Engineer: The target is a winged helix DNA-binding domain-containing protein from the PVC group: MQPLDIQQLDTTVHGPVRLGVLAALQVDGPLNFTTLRKRLKVSDGAIGLHLRKLEDTGYIKSSRAFVGRRPQTKYVLTRQGRKAFHAYLDQMQGLLDAVRGRGRQ

The starting binder is a nanobody, numbered sequentially along its chain: EVQLVESGGGVVQPGGSLRLSCAASGFSISDAYMYWYRQAAGIERELIASINIVGITNYVDSVKGRFTISRDNSENTMYLQMNSLRAEDTGLYYCAAYEVDPDDDVYQYWGQGTLVTVSS

Computed backbone of the complex, before any changes:
């Protein structure tokens, strides 16, 4: 059995809140701050810090949108963020395969 | 110019079916997240169904099992099949899209709405 290589895990993606943000944006498209906070059940302050970290890394970006006449900031998963998220998922699949003995893939 | 045009609304009895269409022009729906919203009188628009770029769909509980969202990229058109319609489904139905271009800029588009009335 080869050693598990945790040093290659992207630490910006590897965390429950930031991972949850990336997953939600992948599945549901652009989402506003309030929707993300409610889905992830975190405080306004905590979600803000995580969104800032993802934005600073270039994995998400904010964009202006409207629902009816009301302006909203929507967060979108960037191409770079999508690549990083899927690379992380591939690494986690490899870890799961190794732990569960599902063969060499 | 970008447009989303809904059609297929009308008057139908409870238990009936309707199929709504959302024809897009000015952008490709294959690069967009597509949504159906519903607005009953005196209520804010509510998201009822979505379909993402790779075809994964989501529904609110009140329509799950009765409504089916789909897309036809070759016709650049999204659909909402509505079965087992109820009086509470009455409202204006809007399609919406978020397009992300190669520079990760997001563009939001809305249709003008099509009216669905479910009554005896």
């Amino acid at each position: 059995m080869q050693p598990l290589d945790i040093q290659q895990l992207d630490t910006t993606v590897h965390g429950p809140v930031r991972l949850g943000v990336l997953a939600a944006l992948q599945v549901d498209g652009p989402l506003n701050f309030t929707t993300l906070r409610k889905r992830l059940k975190v405080s306004d302050g905590a979600i803000g810090l995580h969104l800032r970290k993802l934005e600073d890394t270039g994995y998400i970006k904010s964009s202006r949108a409207f629902v009816g006449r009301r302006p909203q900031t929507k967060y979108v998963l960037t191409r770079q963020g999508r690549k990083a998220f899927h690379a992380y998922l591939d690494q986690m699949q490899g870890l799961l395969d190794a732990v569960r003995g599902r063969g060499r893939q | 110019e970008v447009q989303l045009v809904e059609s297929g609304g009308g008057v139908v009895q409870p238990g009936g079916s309707l199929r709504l269409s959302c024809a897009a022009s000015g952008f490709s729906i294959s690069d967009a997240y597509m949504y159906w919203y519903r607005q009953a009188a005196g209520i804010e628009r509510e998201l009822i169904a979505s379909i993402n770029i790779v075809g994964i769909t989501n529904y609110v509980d009140s329509v799950k099992g009765r409504f089916t969202i789909s897309r036809d990229n070759s016709e650049n058109t999204m659909y909402l099949q509505m079965n087992s319609l109820r009086a509470e489904d009455t409202g204006l139905y809007y399609c919406a899209a978020y397009e992300v271009d190669p520079d990760d800029d997001v563009y939001q588009y809305w249709g003008q709405g099509t009216l669905v009335t479910v009554s005896s």

Where does it sit?

Analyst: Its CDR1 and CDR2 loops meet a helix end and the adjoining loop, target Val27 to Pro30. CDR3 lies across strands carrying target Lys61, Ser63, Lys74 and Val76. All structures and binding outcomes here are computed, with nothing measured.

Engineer: What does Tyr33Met do in CDR1?

Analyst: It is predicted to be damaging. Binder Tyr33 rests against target Asp28, Gly29 and Pro30 and hydrogen-bonds to Arg82. With methionine, the binder cannot be placed reliably, suggesting that a flexible chain poorly replaces the ring.

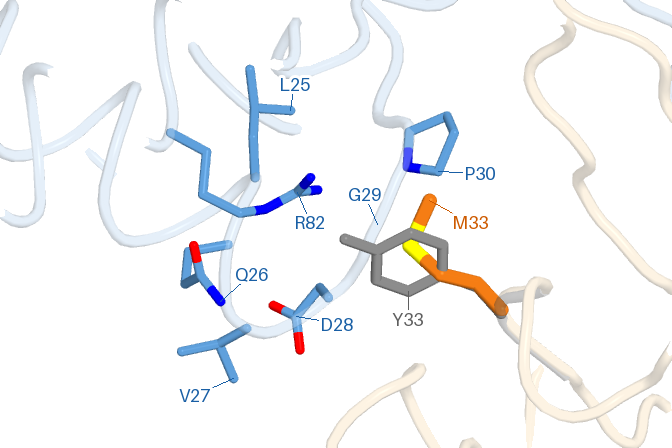
Tyr33Met on the parent's pose near target Asp28, Pro30 and Arg82, with the old side chain gray, the new orange and target residues blue. These views use one predicted model apiece and draw its polar contacts as dashes; the discussion ignores those that don't recur across predictions.

Engineer: And Asn58Lys in CDR2?

Analyst: Predicted affinity is higher, making this the parent, the design that mutations now build on. A hydrogen bond to target Asp28 becomes a salt bridge, with packing against Val27 and Asp28. That apparently outweighs repulsion from nearby target Arg39.

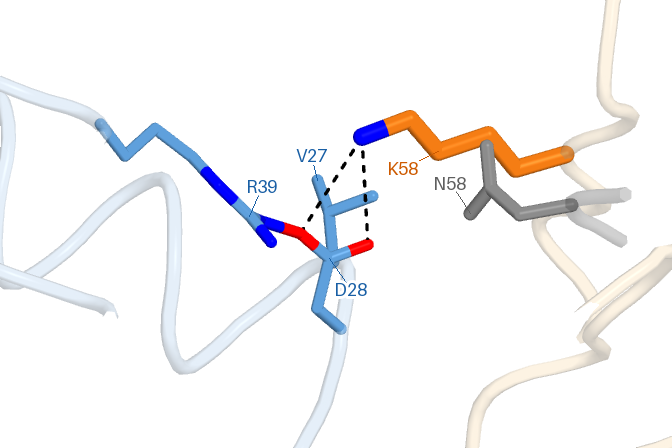
Asn58Lys with target Val27, Asp28 and Arg39.

Engineer: What about Lys58Tyr?

Analyst: Predicted affinity is lower, so lysine stays. Neutral tyrosine cannot form the salt bridge to target Asp28 and finds no lasting partner. New packing between binder Gln108 and target Phe66 apparently fails to compensate.

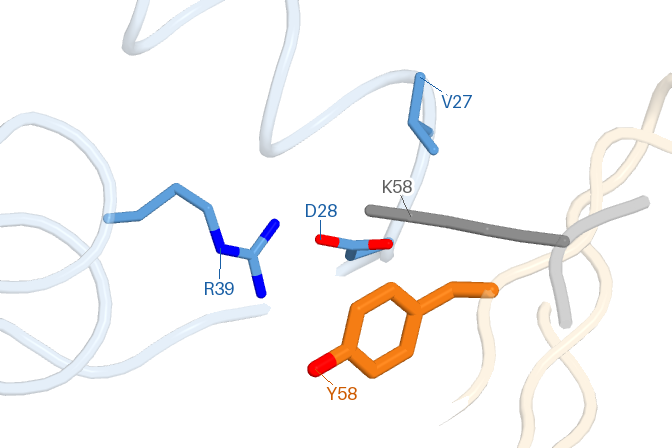
Lys58Tyr with target Val27, Asp28 and Arg39.

Engineer: How does Pro102Tyr fare in CDR3?

Analyst: It is predicted to be tolerated, without displacing the parent. A backbone hydrogen bond to target Arg79 gives way to packing against that residue, seemingly an even trade.

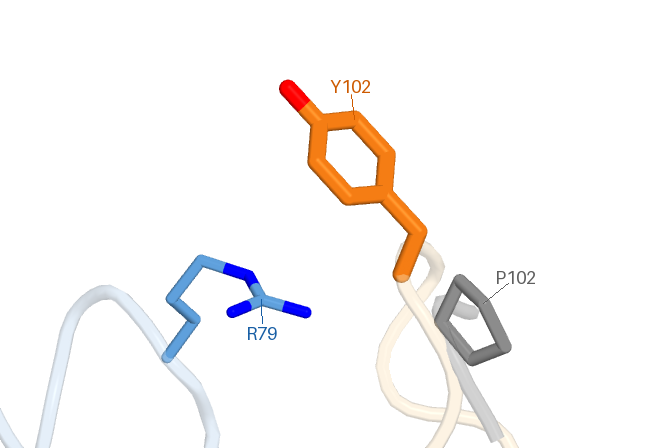
Pro102Tyr beside target Arg79.

Engineer: And Val54Glu/Pro102Glu?

Analyst: The pair is predicted to be advantageous and is kept. In CDR2, Val54 only grazes target Gln26, whereas Glu54 hydrogen-bonds to target Gln26 and His86, lies against His86 and forms a salt bridge with Arg82. Binder Glu102 keeps the backbone bond to target Arg79. The contacts point to position 54, though this trial cannot separate the mutations.

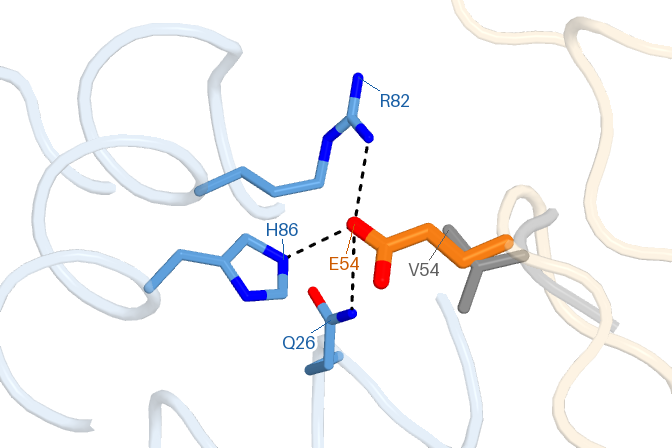
Val54Glu with target Gln26, Arg82 and His86.

Engineer: What does Tyr35Lys do in CDR1?

Analyst: It lowers predicted affinity and is dropped. Both side chains hydrogen-bond to the backbone of target Asp28, so the contacts leave the loss unexplained.

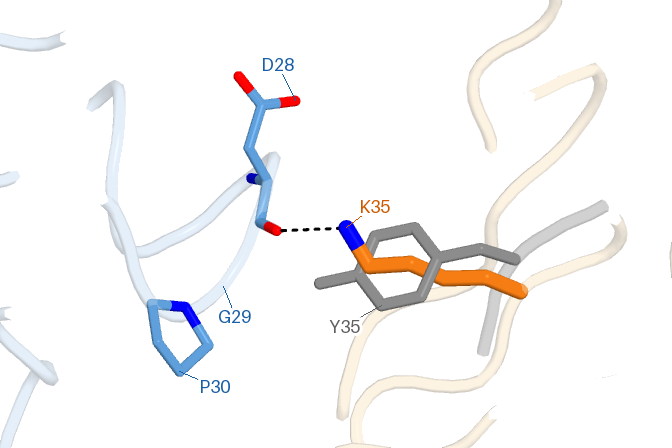
Tyr35Lys with target Asp28, Gly29 and Pro30.

Engineer: What about Asp104Ile/Asp105Gly in CDR3?

Analyst: Predicted affinity is far lower, and both aspartates stay. Binder Asp104 touches target Thr78 and hydrogen-bonds to the Arg79 backbone, while isoleucine holds no stable contact. Binder Asp105 forms a salt bridge with target Lys61, while glycine merely brushes target Ser63. Either loss could be responsible.

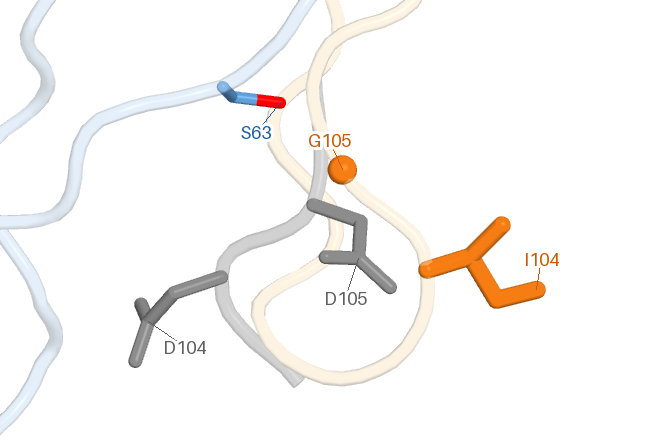
Asp104Ile/Asp105Gly near target Ser63, with the parent overlaid on the new pose.

Engineer: And Tyr33His/Lys58Trp/Glu102Arg?

Analyst: This is predicted to be severely damaging and is discarded. No dependable pose emerges. The replaced residues supply packing against target Gly29 and Pro30, the Asp28 salt bridge and a backbone bond to Arg79, so blame cannot be assigned to one.

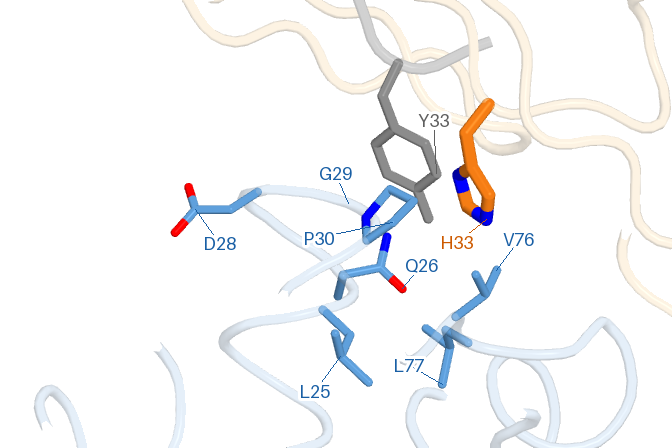
Tyr33His, from the triple mutation, near target Gly29, Pro30 and Val76.

Engineer: How about Glu54Asn?

Analyst: Predicted affinity is lower, so glutamate remains. Shorter, neutral asparagine scarcely reaches target Gln26 and loses Arg82 and His86. Valine also misses those partners, suggesting that this position needs reach and negative charge.

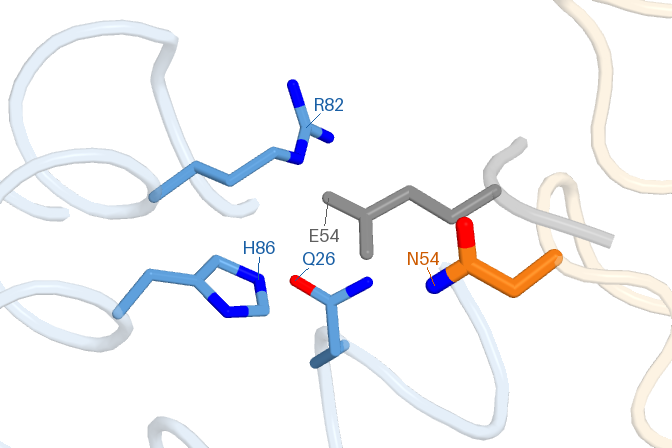
Glu54Asn with target Gln26, Arg82 and His86.

Engineer: What does Tyr33His do alone?

Analyst: It is predicted to be damaging, and tyrosine stays. Histidine still lies against target Gly29 and Pro30, so the contacts offer no clear cause. Its smaller, more polar ring may cover that loop less well.

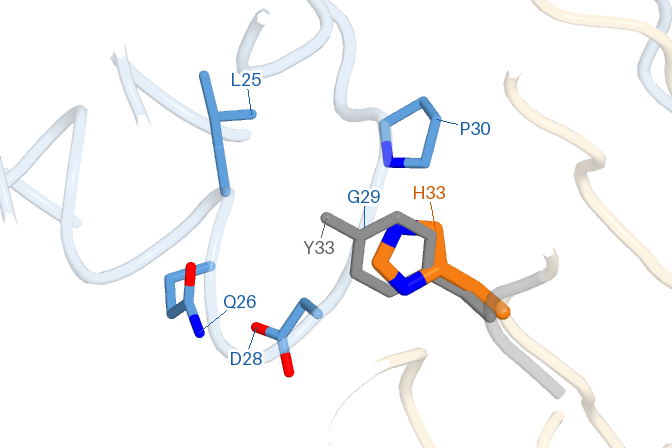
Tyr33His with target Leu25, Gly29 and Pro30.

Engineer: And Tyr98Phe in CDR3?

Analyst: Predicted affinity is about unchanged, and the parent stands. Phenylalanine loses the hydrogen bond to target Lys74 but sits against both Lys74 and Pro30. The hydroxyl appears dispensable.

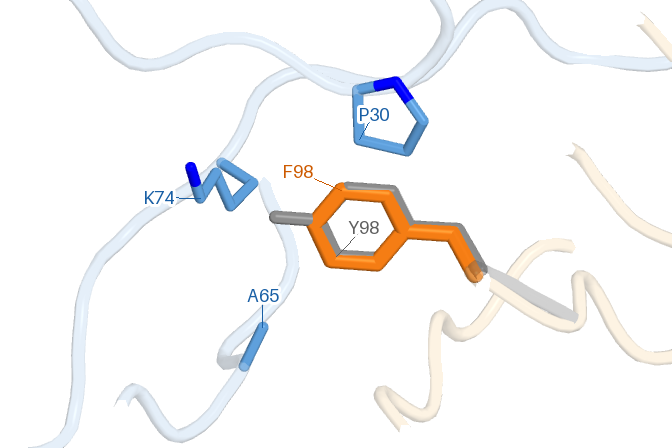
Tyr98Phe with target Pro30, Ala65 and Lys74.

Engineer: What about Tyr33Leu/Glu102Met?

Analyst: Predicted affinity is much lower, so neither is kept. The parent's contacts with target Gly29, Pro30 and Arg79 give way to an uncertain placement. Losing the ring fits the other results at binder position 33, but Glu102Met may contribute.

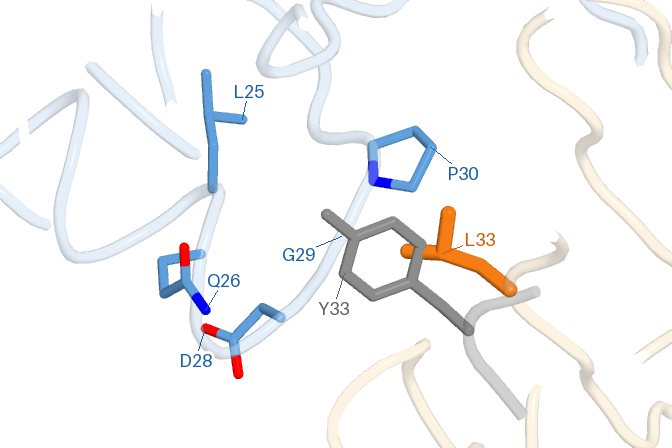
Tyr33Leu with target Asp28, Gly29 and Pro30.

Engineer: How does Asn52Ser fare in CDR2?

Analyst: It is predicted to be advantageous and joins the parent. Serine trades a hydrogen bond to the target Gln26 backbone for packing against Val27. Binder Ile56 also gains contact with both residues, so the smaller side chain may let the loop settle against the helix.

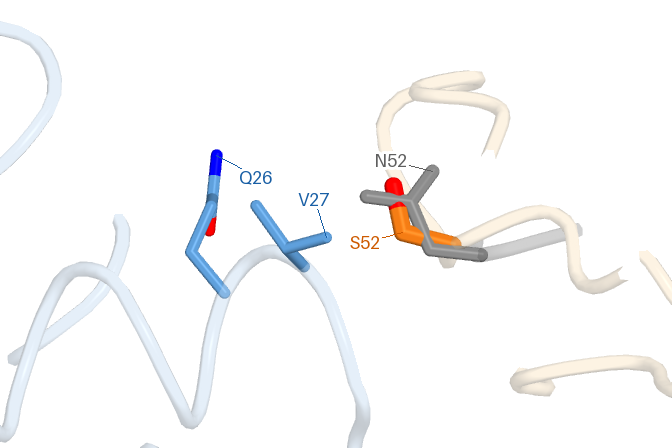
Asn52Ser with target Gln26 and Val27.

Engineer: And Tyr98Trp/Val106Pro/Gln108His in CDR3?

Analyst: Predicted affinity is higher, and all three carry forward. The broader tryptophan ring loses the hydrogen bond to target Lys74 but extends packing from Pro30 and Lys74 to Ala65 and Val67. Proline still touches target Ser63 and Val76, giving up Pro30 and a backbone bond to Ser63. Histidine rests on target Val67, whereas glutamine only skims Phe66. Wider coverage of the strands may explain the gain, but no mutation is isolated.

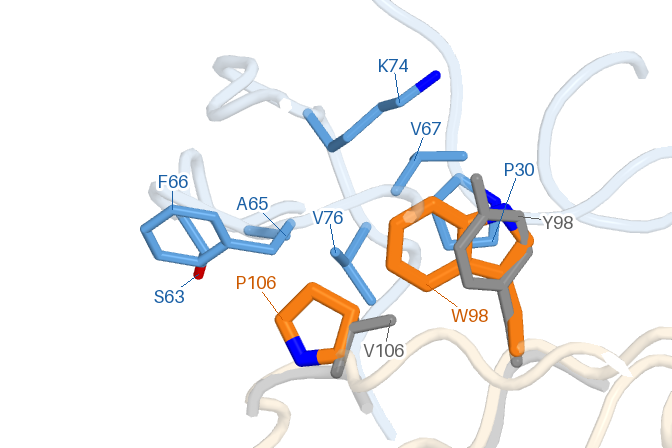
Tyr98Trp/Val106Pro with target Pro30, Ser63, Ala65, Val67, Lys74 and Val76.

Engineer: What does His108Leu do?

Analyst: It is predicted to be strongly damaging, so histidine stays. Leucine loses target Val67 and finds no stable substitute. Despite some new contacts elsewhere, binder Trp98 loses target Ala65, and binder Glu54 its salt bridge to target Arg82. Histidine's shape or polarity seems to matter more than hydrophobicity.

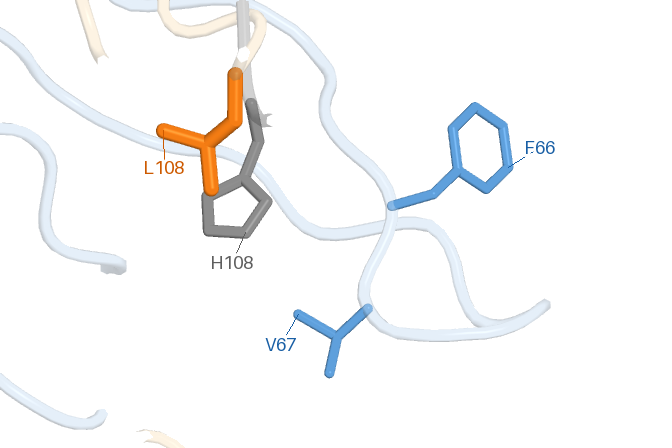
His108Leu with target Phe66 and Val67.

Engineer: What about Ser52Tyr/Val100Trp/Pro106Asn?

Analyst: Predicted affinity is far lower, and the parent is retained. Its compact residues fit against target Val27, Val76 and Ser63, while the variant has no trustworthy placement. Two bulky rings may crowd the interface, though losing proline could also matter.

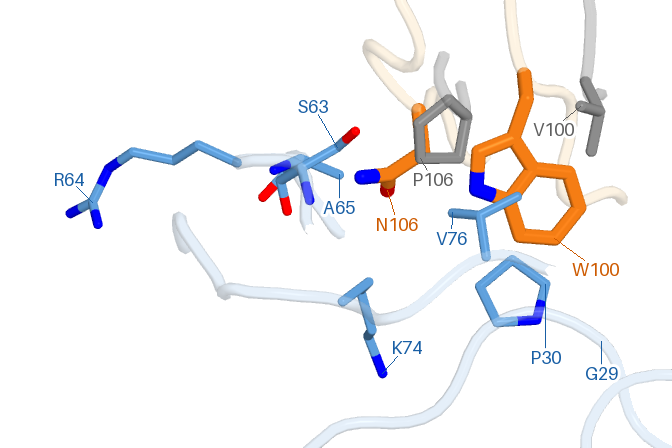
Val100Trp/Pro106Asn on the parent's pose near target Pro30, Ser63 and Val76.

Engineer: And Ser52Asn/Pro106Val/His108Phe?

Analyst: The combination is predicted to be very damaging and is set aside. Asparagine regains the target Gln26 backbone, but binder Ile56 loses target Val27. Valine keeps proline's packing partners. Phenylalanine leaves target Val67 and just grazes Phe66, echoing the leucine result, although the two reversions may share the blame.

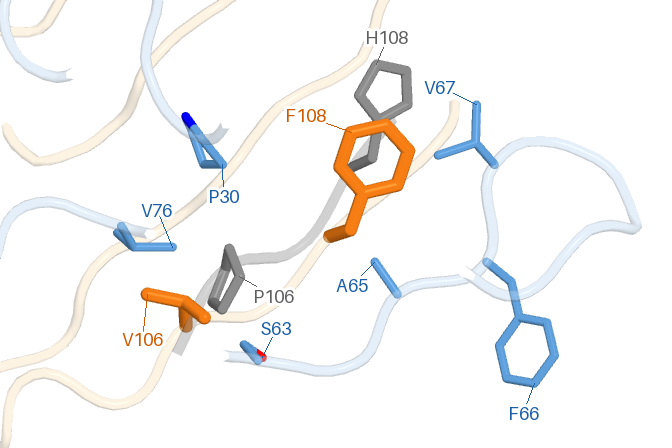
Pro106Val/His108Phe with target Ser63, Phe66, Val67 and Val76.

Engineer: How does Val100Asp fare in CDR3?

Analyst: Predicted affinity is sharply lower, so valine stays. Aspartate exchanges packing against target Val76 for a salt bridge with Arg82, and the binder shifts. Binder Ile53 loses its packing and Glu54 its salt bridge with that same arginine. The new charge pair apparently costs more than it brings.

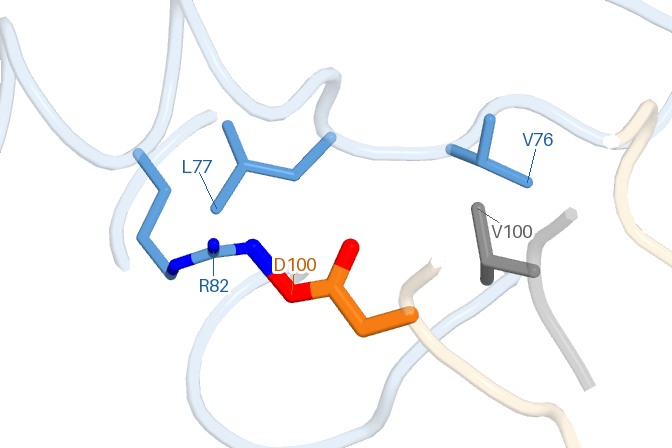
Val100Asp with target Val76, Leu77 and Arg82.

Engineer: Which design is best overall?

Analyst: The one carrying Asn52Ser/Val54Glu/Asn58Lys/Tyr98Trp/Pro102Glu/Val106Pro/Gln108His, with a confidently modelled interface and far higher predicted affinity than the start: EVQLVESGGGVVQPGGSLRLSCAASGFSISDAYMYWYRQAAGIERELIASISIEGITKYVDSVKGRFTISRDNSENTMYLQMNSLRAEDTGLYYCAAWEVDEDDDPYHYWGQGTLVTVSS

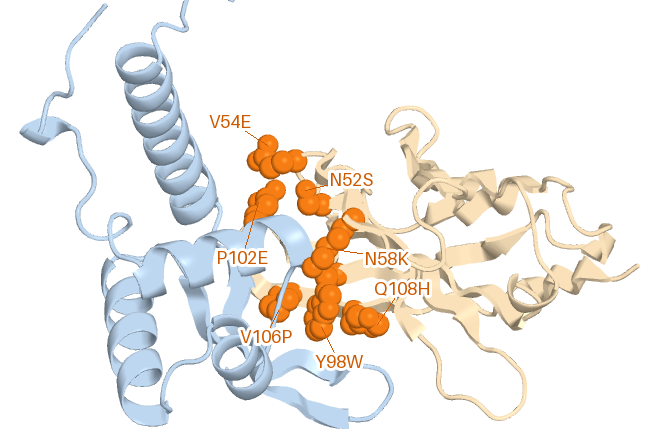
The final complex, with the target pale blue, the binder pale orange and mutated side chains as orange spheres.

Engineer: What does this target want from a binder?

Analyst: The predictions favor aromatic cover around target Pro30, from binder Tyr33 and a ring at 98, with binder Tyr35 bonding to the target Asp28 backbone. They also favor matched charges: binder Lys58 with target Asp28, binder Glu54 with target Arg82, and the binder's Asp104 and Asp105, assessed only together, with the target's Arg79 backbone and Lys61.

Compact binder residues suit the packing sites, with Ser52 against target Val27, and Val100 and Pro106 against target Val76. Binder His108 suits target Val67, while binder position 102 appears more permissive. The predictions argue against replacing either CDR1 tyrosine, removing the paired charges, putting a purely hydrophobic residue at 108, adding bulk at 52 and 100 together, or placing an acid at 100, where it may compete for target Arg82.